Scientist: The target is a DUF7508 domain-containing protein from Pseudomonadota, possibly just one domain of it: MSIRLDKPFQVLNEENIKPIQGHLGVYQLAEPNGYVIYIGYAGGRSLFGLNSELKKELKQRDGKETLFRYEINMQYISRYEELLMLHQVDFGELPERVQKEHPHKVGRLTPLA

The starting design is a 75-residue minibinder: SKEKRELTRRFKRFRAIQKKYYLEVKSNLERRLKRAIKKGESTSSIKRKLKRLYRAFKRNARESLEVFEEELAEL

Co-folded model of the target and the binder:
Amino acid sequence: MSIRLDKPFQVLNEENIKPIQGHLGVYQLAEPNGYVIYIGYAGGRSLFGLNSELKKELKQRDGKETLFRYEINMQYISRYEELLMLHQVDFGELPERVQKEHPHKVGRLTPLA
Amino acid sequence: SKEKRELTRRFKRFRAIQKKYYLEVKSNLERRLKRAIKKGESTSSIKRKLKRLYRAFKRNARESLEVFEEELAEL
Repeated sequence: MSIRLDKPFQVLNEENIKPIQGHLGVYQLAEPNGYVIYIGYAGGRSLFGLNSELKKELKQRDGKETLFRYEINMQYISRYEELLMLHQVDFGELPERVQKEHPHKVGRLTPLA
Repeated sequence: SKEKRELTRRFKRFRAIQKKYYLEVKSNLERRLKRAIKKGESTSSIKRKLKRLYRAFKRNARESLEVFEEELAEL
């Protein structure tokens, strides 16, 4: 079982978000070439789960072409931290936006094990 | 109001989706537990997963209700 989130990407738009129900979980945003630029989650305080979080992301992208993928997971906190650690291992740092939003996580993540 | 009724309907559906998913994952873990018991294998990892799943479900349900009440009050 892969620990990476490697599902196929979808284009981030209203049509692709619409069928996504209010599950809790984690998601990634990427540039059209597949480079992950953000990792986020829909937790208990995300009133309508992944649907509402992805709608917020679409508005924040303000028309910039963006891809997304997600994983349903009720234990999203540990999964989110796992995905952050994997990104840091793969690319040497967290996505820039994550660093700005969560500066306390920079340098605190450890390899899985 | 119409907005309040729509928010409540969406919230009820949201809670049902979360509960259904929880019960599905729980059922899968319970079947694994039964197999481990019959085979005389260790059950501690499965029992920990069940406990963590339940705690996550309860926490998420509490938090979503709090946010729903906040949103409803703003309408």

Where do the two meet?

Colleague: Mostly at the target's loops, which two binder helices lie across. The first helix covers target residues Q21 to L24, L47 and F48, and reaches I72 and M74. The second also meets M74, then runs past G44 and R45, forming salt bridges from its own E66 and E70 to that arginine. Every structure and effect on binding here is computed from a prediction of the complex, and none is measured.

Scientist: What does R10F do in the binder's first helix?

Colleague: The predicted effect is negative. R10 rests against the target's F48, close to the like-charged K55. Phenylalanine might seem a better neighbour for both, but the mutant has no reliable docked position, so the contacts can't explain the loss. The starting design remains the parent sequence.

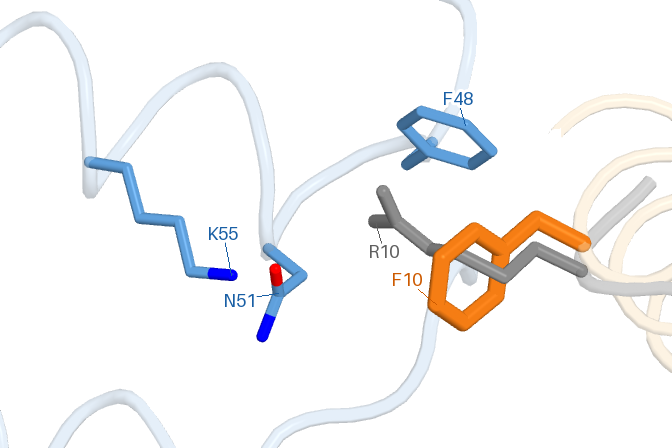
R10F near target F48, N51 and K55, with the old side chain gray, the new one orange and target residues blue. Each close-up shows one of several predicted models, with close polar atoms joined by dashes; the text goes by what most predictions agree on, which may be fewer bonds.

Scientist: And R52W with F68Y, both in the second helix?

Colleague: That mutant scores below the parent sequence. R52 only grazes target Q75, and F68 only grazes target L47. Both replacements add bulk at the edge of the site, but with the binder's placement now uncertain, I can't blame either one. Neither is kept.

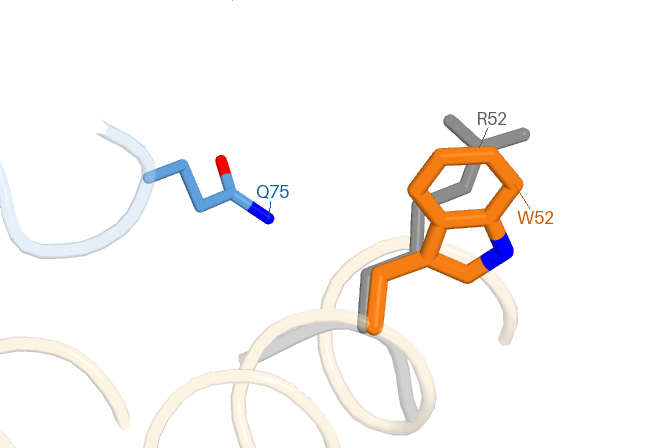
R52W beside target Q75.

Scientist: What about L7R and Y21F in the first helix?

Colleague: Together they are predicted to be harmful, and both are dropped. L7 lies against target F48, and Y21 against I72 and M74. One change puts a charge into a nonpolar contact and the other removes a hydroxyl. Either could matter, and there is no dependable model of the complex to separate them.

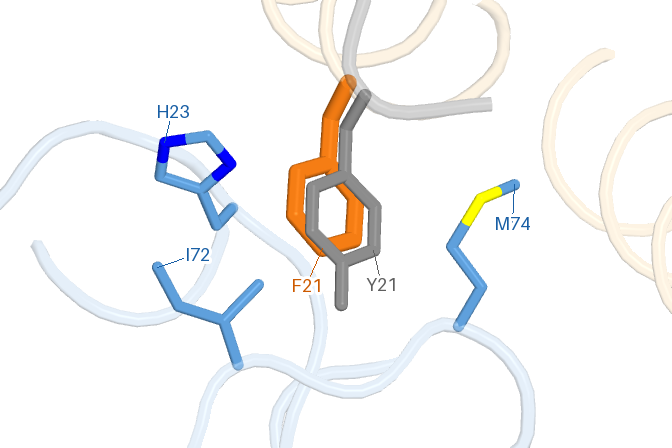
Y21F with target H23, I72 and M74.

Scientist: How does Y22V fare alongside L53Y?

Colleague: Predicted binding is reduced. Y22 leans on target M74 from the first helix, while L53 brushes M74 and Q75 from the second. Shrinking one and enlarging the other may spoil the fit around the methionine, though that is a guess, since the mutant doesn't dock convincingly. The parent sequence stands.

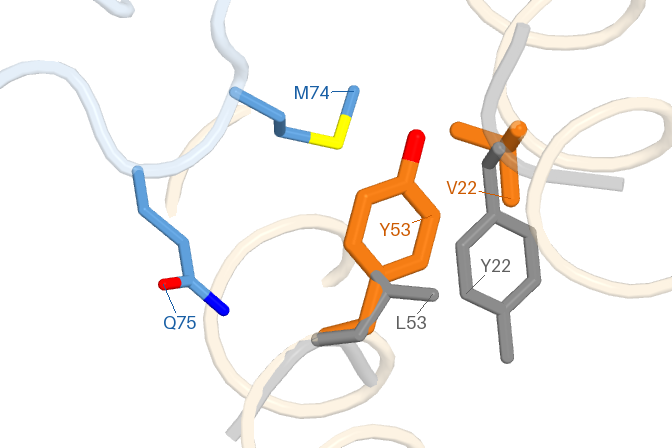
L53Y and Y22V around target M74 and Q75.

Scientist: What happens with I17L and N60A?

Colleague: Predicted binding is improved, and this becomes the parent sequence. In the first helix, I17 contacts target Q21 and H23, and leucine adds G22. In the second, N60 touches target L24 and G44 and hydrogen-bonds to the M74 backbone, whereas alanine loses that bond and only skims L24 and G44. Elsewhere, binder A56 meets M74, E63 gains a hydrogen bond to target Y76, and E71 leaves L47. Leucine may follow the loop better, or alanine may let the helix settle differently. The credit belongs to the pair.

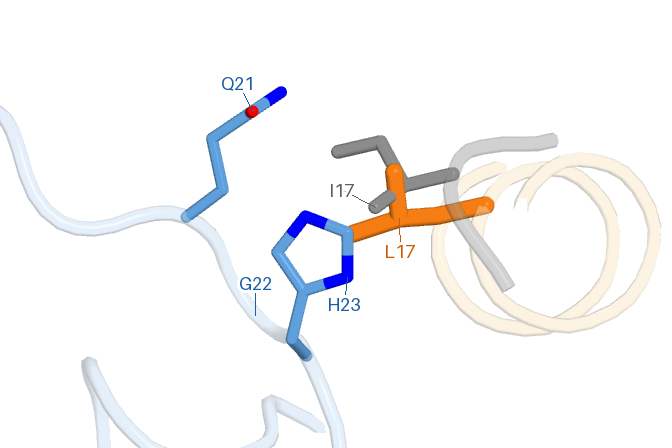
I17L against target Q21, G22 and H23.

Scientist: And F14Y on that background?

Colleague: It scores above the parent sequence and is carried forward. In the current first helix, F14 sits against target L24, L47 and F48. Tyrosine keeps F48 and trades the leucines for G22, while the recent A56 and E63 gains disappear. A ring with a polar tip may suit loops with exposed backbone, but no new hydrogen bond appears to support that idea.

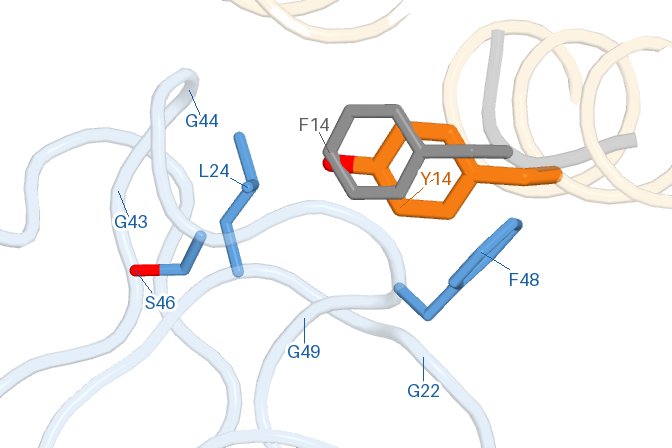
F14Y among target G22, L24, G43, G44, S46, F48 and G49.

Scientist: What does R10I give?

Colleague: A strongly negative predicted effect, so R10 stays. Its contact with target F48 gives way to a complex with no trustworthy arrangement. As with phenylalanine, removing the charge near target K55 brings no benefit. Perhaps arginine's long, flexible chain and charged tip suit the F48 ring better than a purely nonpolar group does.

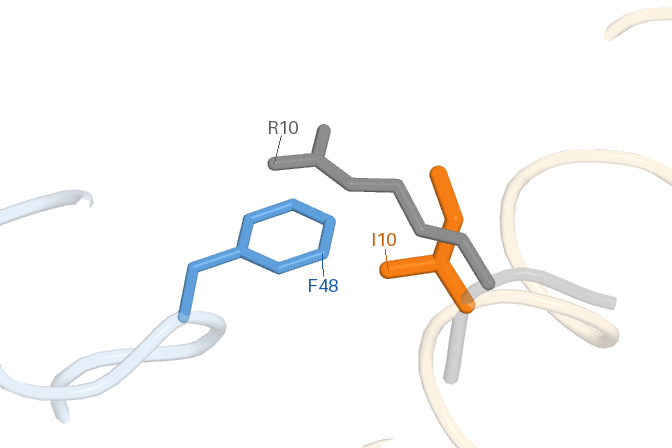
R10I next to target F48.

Scientist: How about L53R in the second helix?

Colleague: It scores far below the parent sequence and is discarded. L53 now nestles against target M74, while arginine lies against Q75 instead. Binder A60 picks up target L24, evidently without making up the difference. I infer that the methionine favors a compact nonpolar neighbour here, which would also fit the earlier mutant containing L53Y.

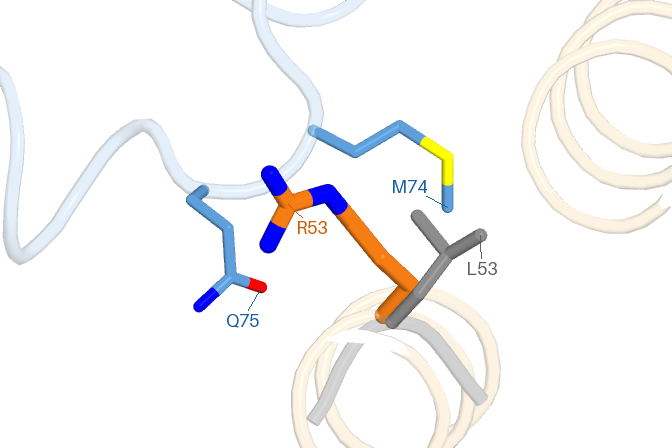
L53R by target M74 and Q75.

Scientist: And F11L, back in the first helix?

Colleague: Predicted binding is essentially unchanged. F11 contacts target L47, and leucine finds no consistent partner. Binder Y14, however, now meets target G44 and hydrogen-bonds to the G43 and G49 backbones. Meanwhile L7 leaves target F48, R10 moves away from K55, and Q18 loses a hydrogen bond to the G22 backbone. Gains and losses seem to cancel, and F11 is retained.

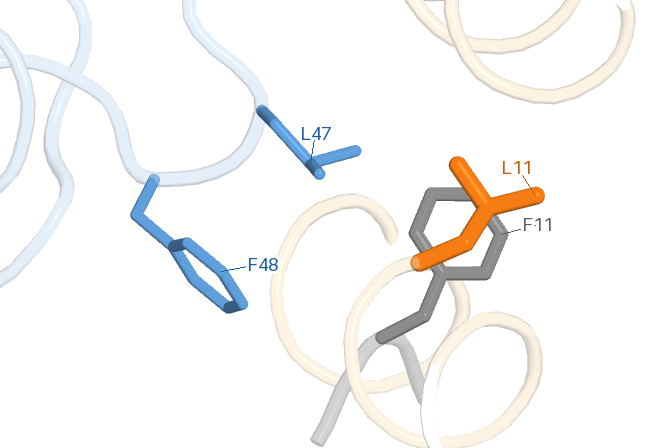
F11L with target L47 and F48.

Scientist: What comes of R10D with Y22K?

Colleague: The pair is predicted to be very harmful and isn't kept. D10 still touches target F48 and removes the like-charge pairing with K55, and binder R59 gains target I77. But K22 makes only glancing contact with target M74, where tyrosine sat firmly. Losing that ring could be the cost, as could losing R10, and this mutant can't distinguish them.

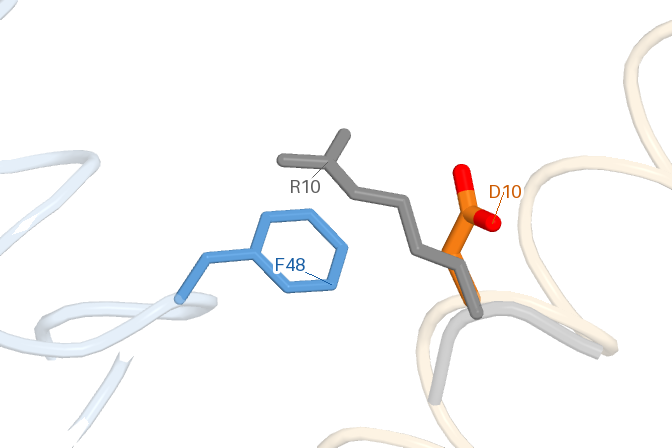
R10D beside target F48.

Scientist: What is the effect of R59V?

Colleague: It is predicted to be harmless, scoring about level with the parent sequence, which keeps R59. This second-helix arginine only just reaches target I77, and the shorter valine has no lasting contact. That edge of the interface probably contributes little.

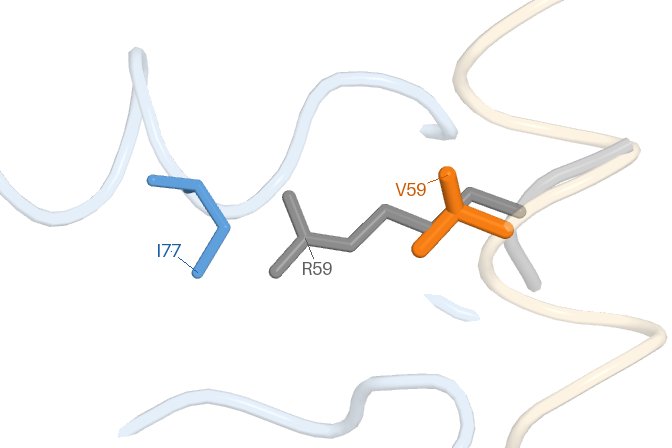
R59V near target I77.

Scientist: And Q18N?

Colleague: The predicted effect is positive, so N18 joins the parent sequence. Both amides hydrogen-bond from the first helix to the backbone of target G22, so the contacts don't explain the gain. Asparagine is one carbon shorter and may make the same bond with less flexibility to give up.

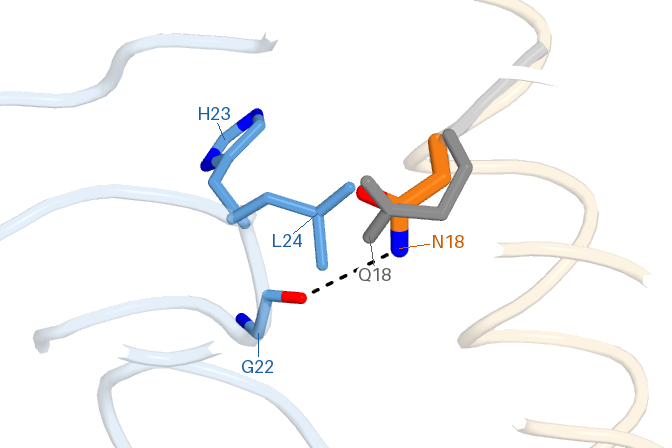
Q18N with target G22, H23 and L24.

Scientist: How does E63S turn out?

Colleague: Predicted binding is sharply reduced, and E63 stays. From the second helix, glutamate lies along target G44 and R45, while the serine mutant has no credible docking. Serine gives up both reach and a negative charge near the target's arginine, and either may be important.

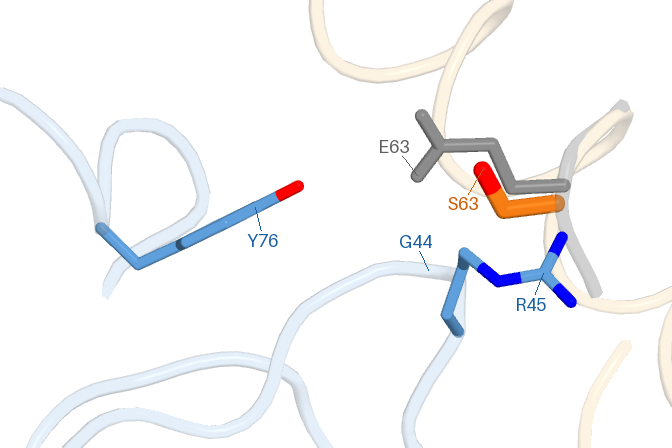
E63S, laid onto the earlier design's pose, with target G44, R45 and Y76.

Scientist: What if R10I is combined with A56L?

Colleague: That scores far below the parent sequence, and neither change is adopted. R10 normally contacts target F48, and A56, in the second helix, is at the fringe of M74. The mutant can't be placed with any certainty. R10I already has a large predicted cost alone, so this says little about leucine at 56.

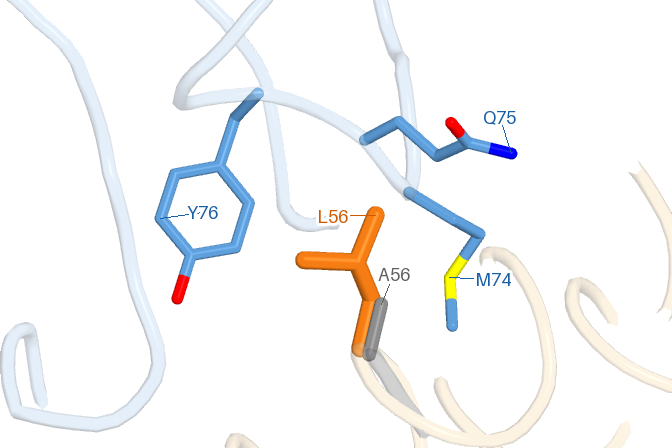
A56L, laid onto the earlier design's pose, with target M74, Q75 and Y76.

Scientist: What about L7F with V67K?

Colleague: They are predicted to be helpful, and both enter the parent sequence. F7 keeps the leucine's contact with target F48, now ring against ring. In the second helix, K67 keeps the valine's contacts with target R45 and L47, but brings a positive charge near R45, and binder E66 loses its salt bridge there. The aromatic contact might outweigh that cost, or lysine's long carbon chain might itself fit well. Neither change is isolated.

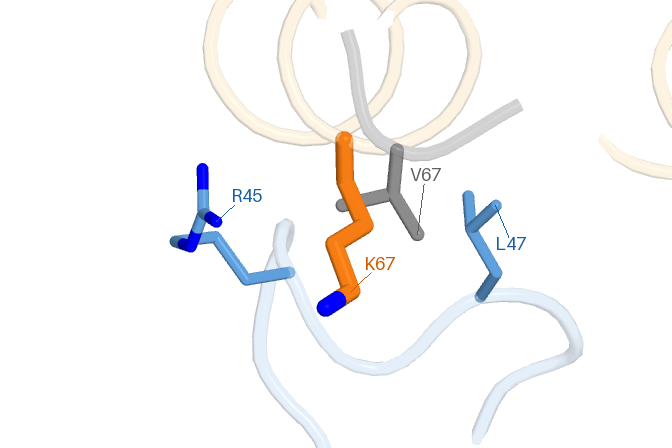
V67K against target R45 and L47.

Scientist: And A56S?

Colleague: The predicted effect is about neutral, so A56 remains. Alanine lightly touches target M74 and Q75, whereas serine sits against Q75 and hydrogen-bonds to the M74 backbone. A new hydrogen bond need not be a net gain, perhaps because both partners must give up water to form it.

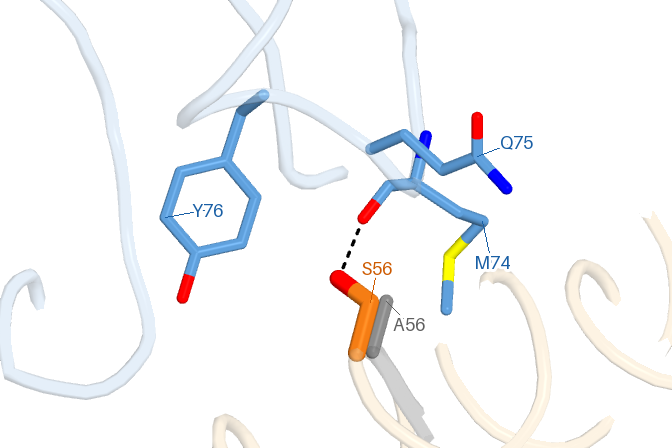
A56S with target M74, Q75 and Y76.

Scientist: What does L17A do?

Colleague: It is predicted to be harmful, and L17 stays. Leucine spans target Q21, G22 and H23, while alanine scarcely reaches H23. Binder N18 also loses its hydrogen bond to G22, although A60 gains target L24. A larger side chain at 17 seems to both cover this loop and steady its neighbour's bond.

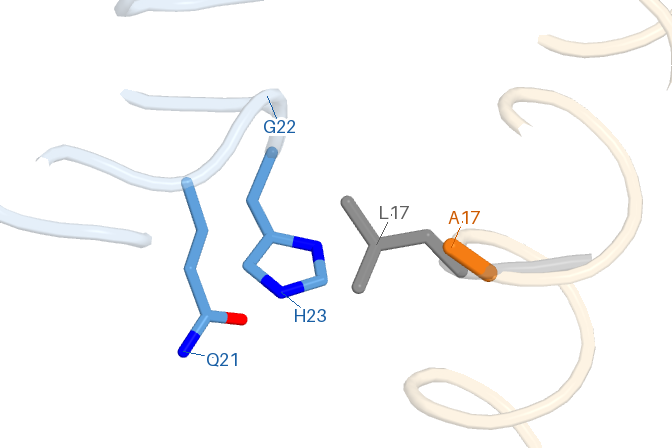
L17A beside target Q21, G22 and H23.

Scientist: Which design is best overall?

Colleague: The one carrying L7F, F14Y, I17L, Q18N, N60A and V67K. It scores far above the start, with a confidently predicted interface: SKEKREFTRRFKRYRALNKKYYLEVKSNLERRLKRAIKKGESTSSIKRKLKRLYRAFKRAARESLEKFEEELAEL

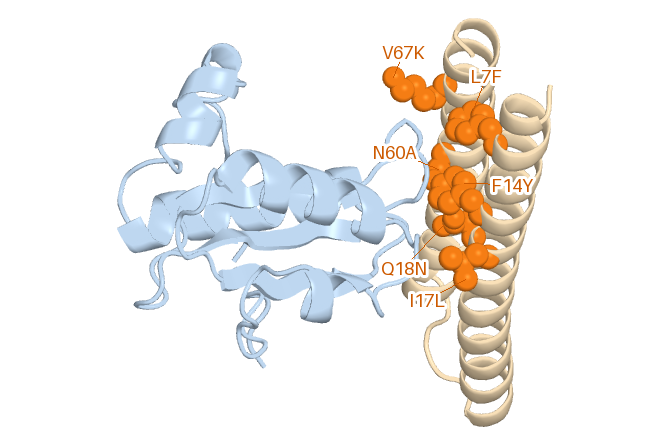
The whole final complex, with the target pale blue, the binder pale orange and side chains that differ from the start as orange spheres.

Scientist: So what does this target want from a binder?

Colleague: The predictions favor nonpolar cover for its loops, with a few well-placed polar groups. Around target L47 and F48, they favor tyrosine at binder position 14 and arginine at 10, despite nearby K55. F7 and F11 complete that patch, though leucine is tolerated at 11. Along target Q21 to H23, they favor a leucine-sized side chain at 17 and a short amide at 18 to bond with the backbone.

Target M74 is surrounded by binder Y21, Y22, L53 and F57, which suggests aromatic or nonpolar side chains there, though only 53 is changed on its own. At target G44 and R45, the predictions favor glutamate at 63, accompanied by a backbone hydrogen bond from S64 and a salt bridge from E70. F7, A60 and K67 are each supported only as part of a pair.

The changes to avoid, on these predictions, are nonpolar replacements for R10, arginine at 53, and cutting 17 or 63 down to a small side chain. Serine at 56 and valine at 59 make little predicted difference.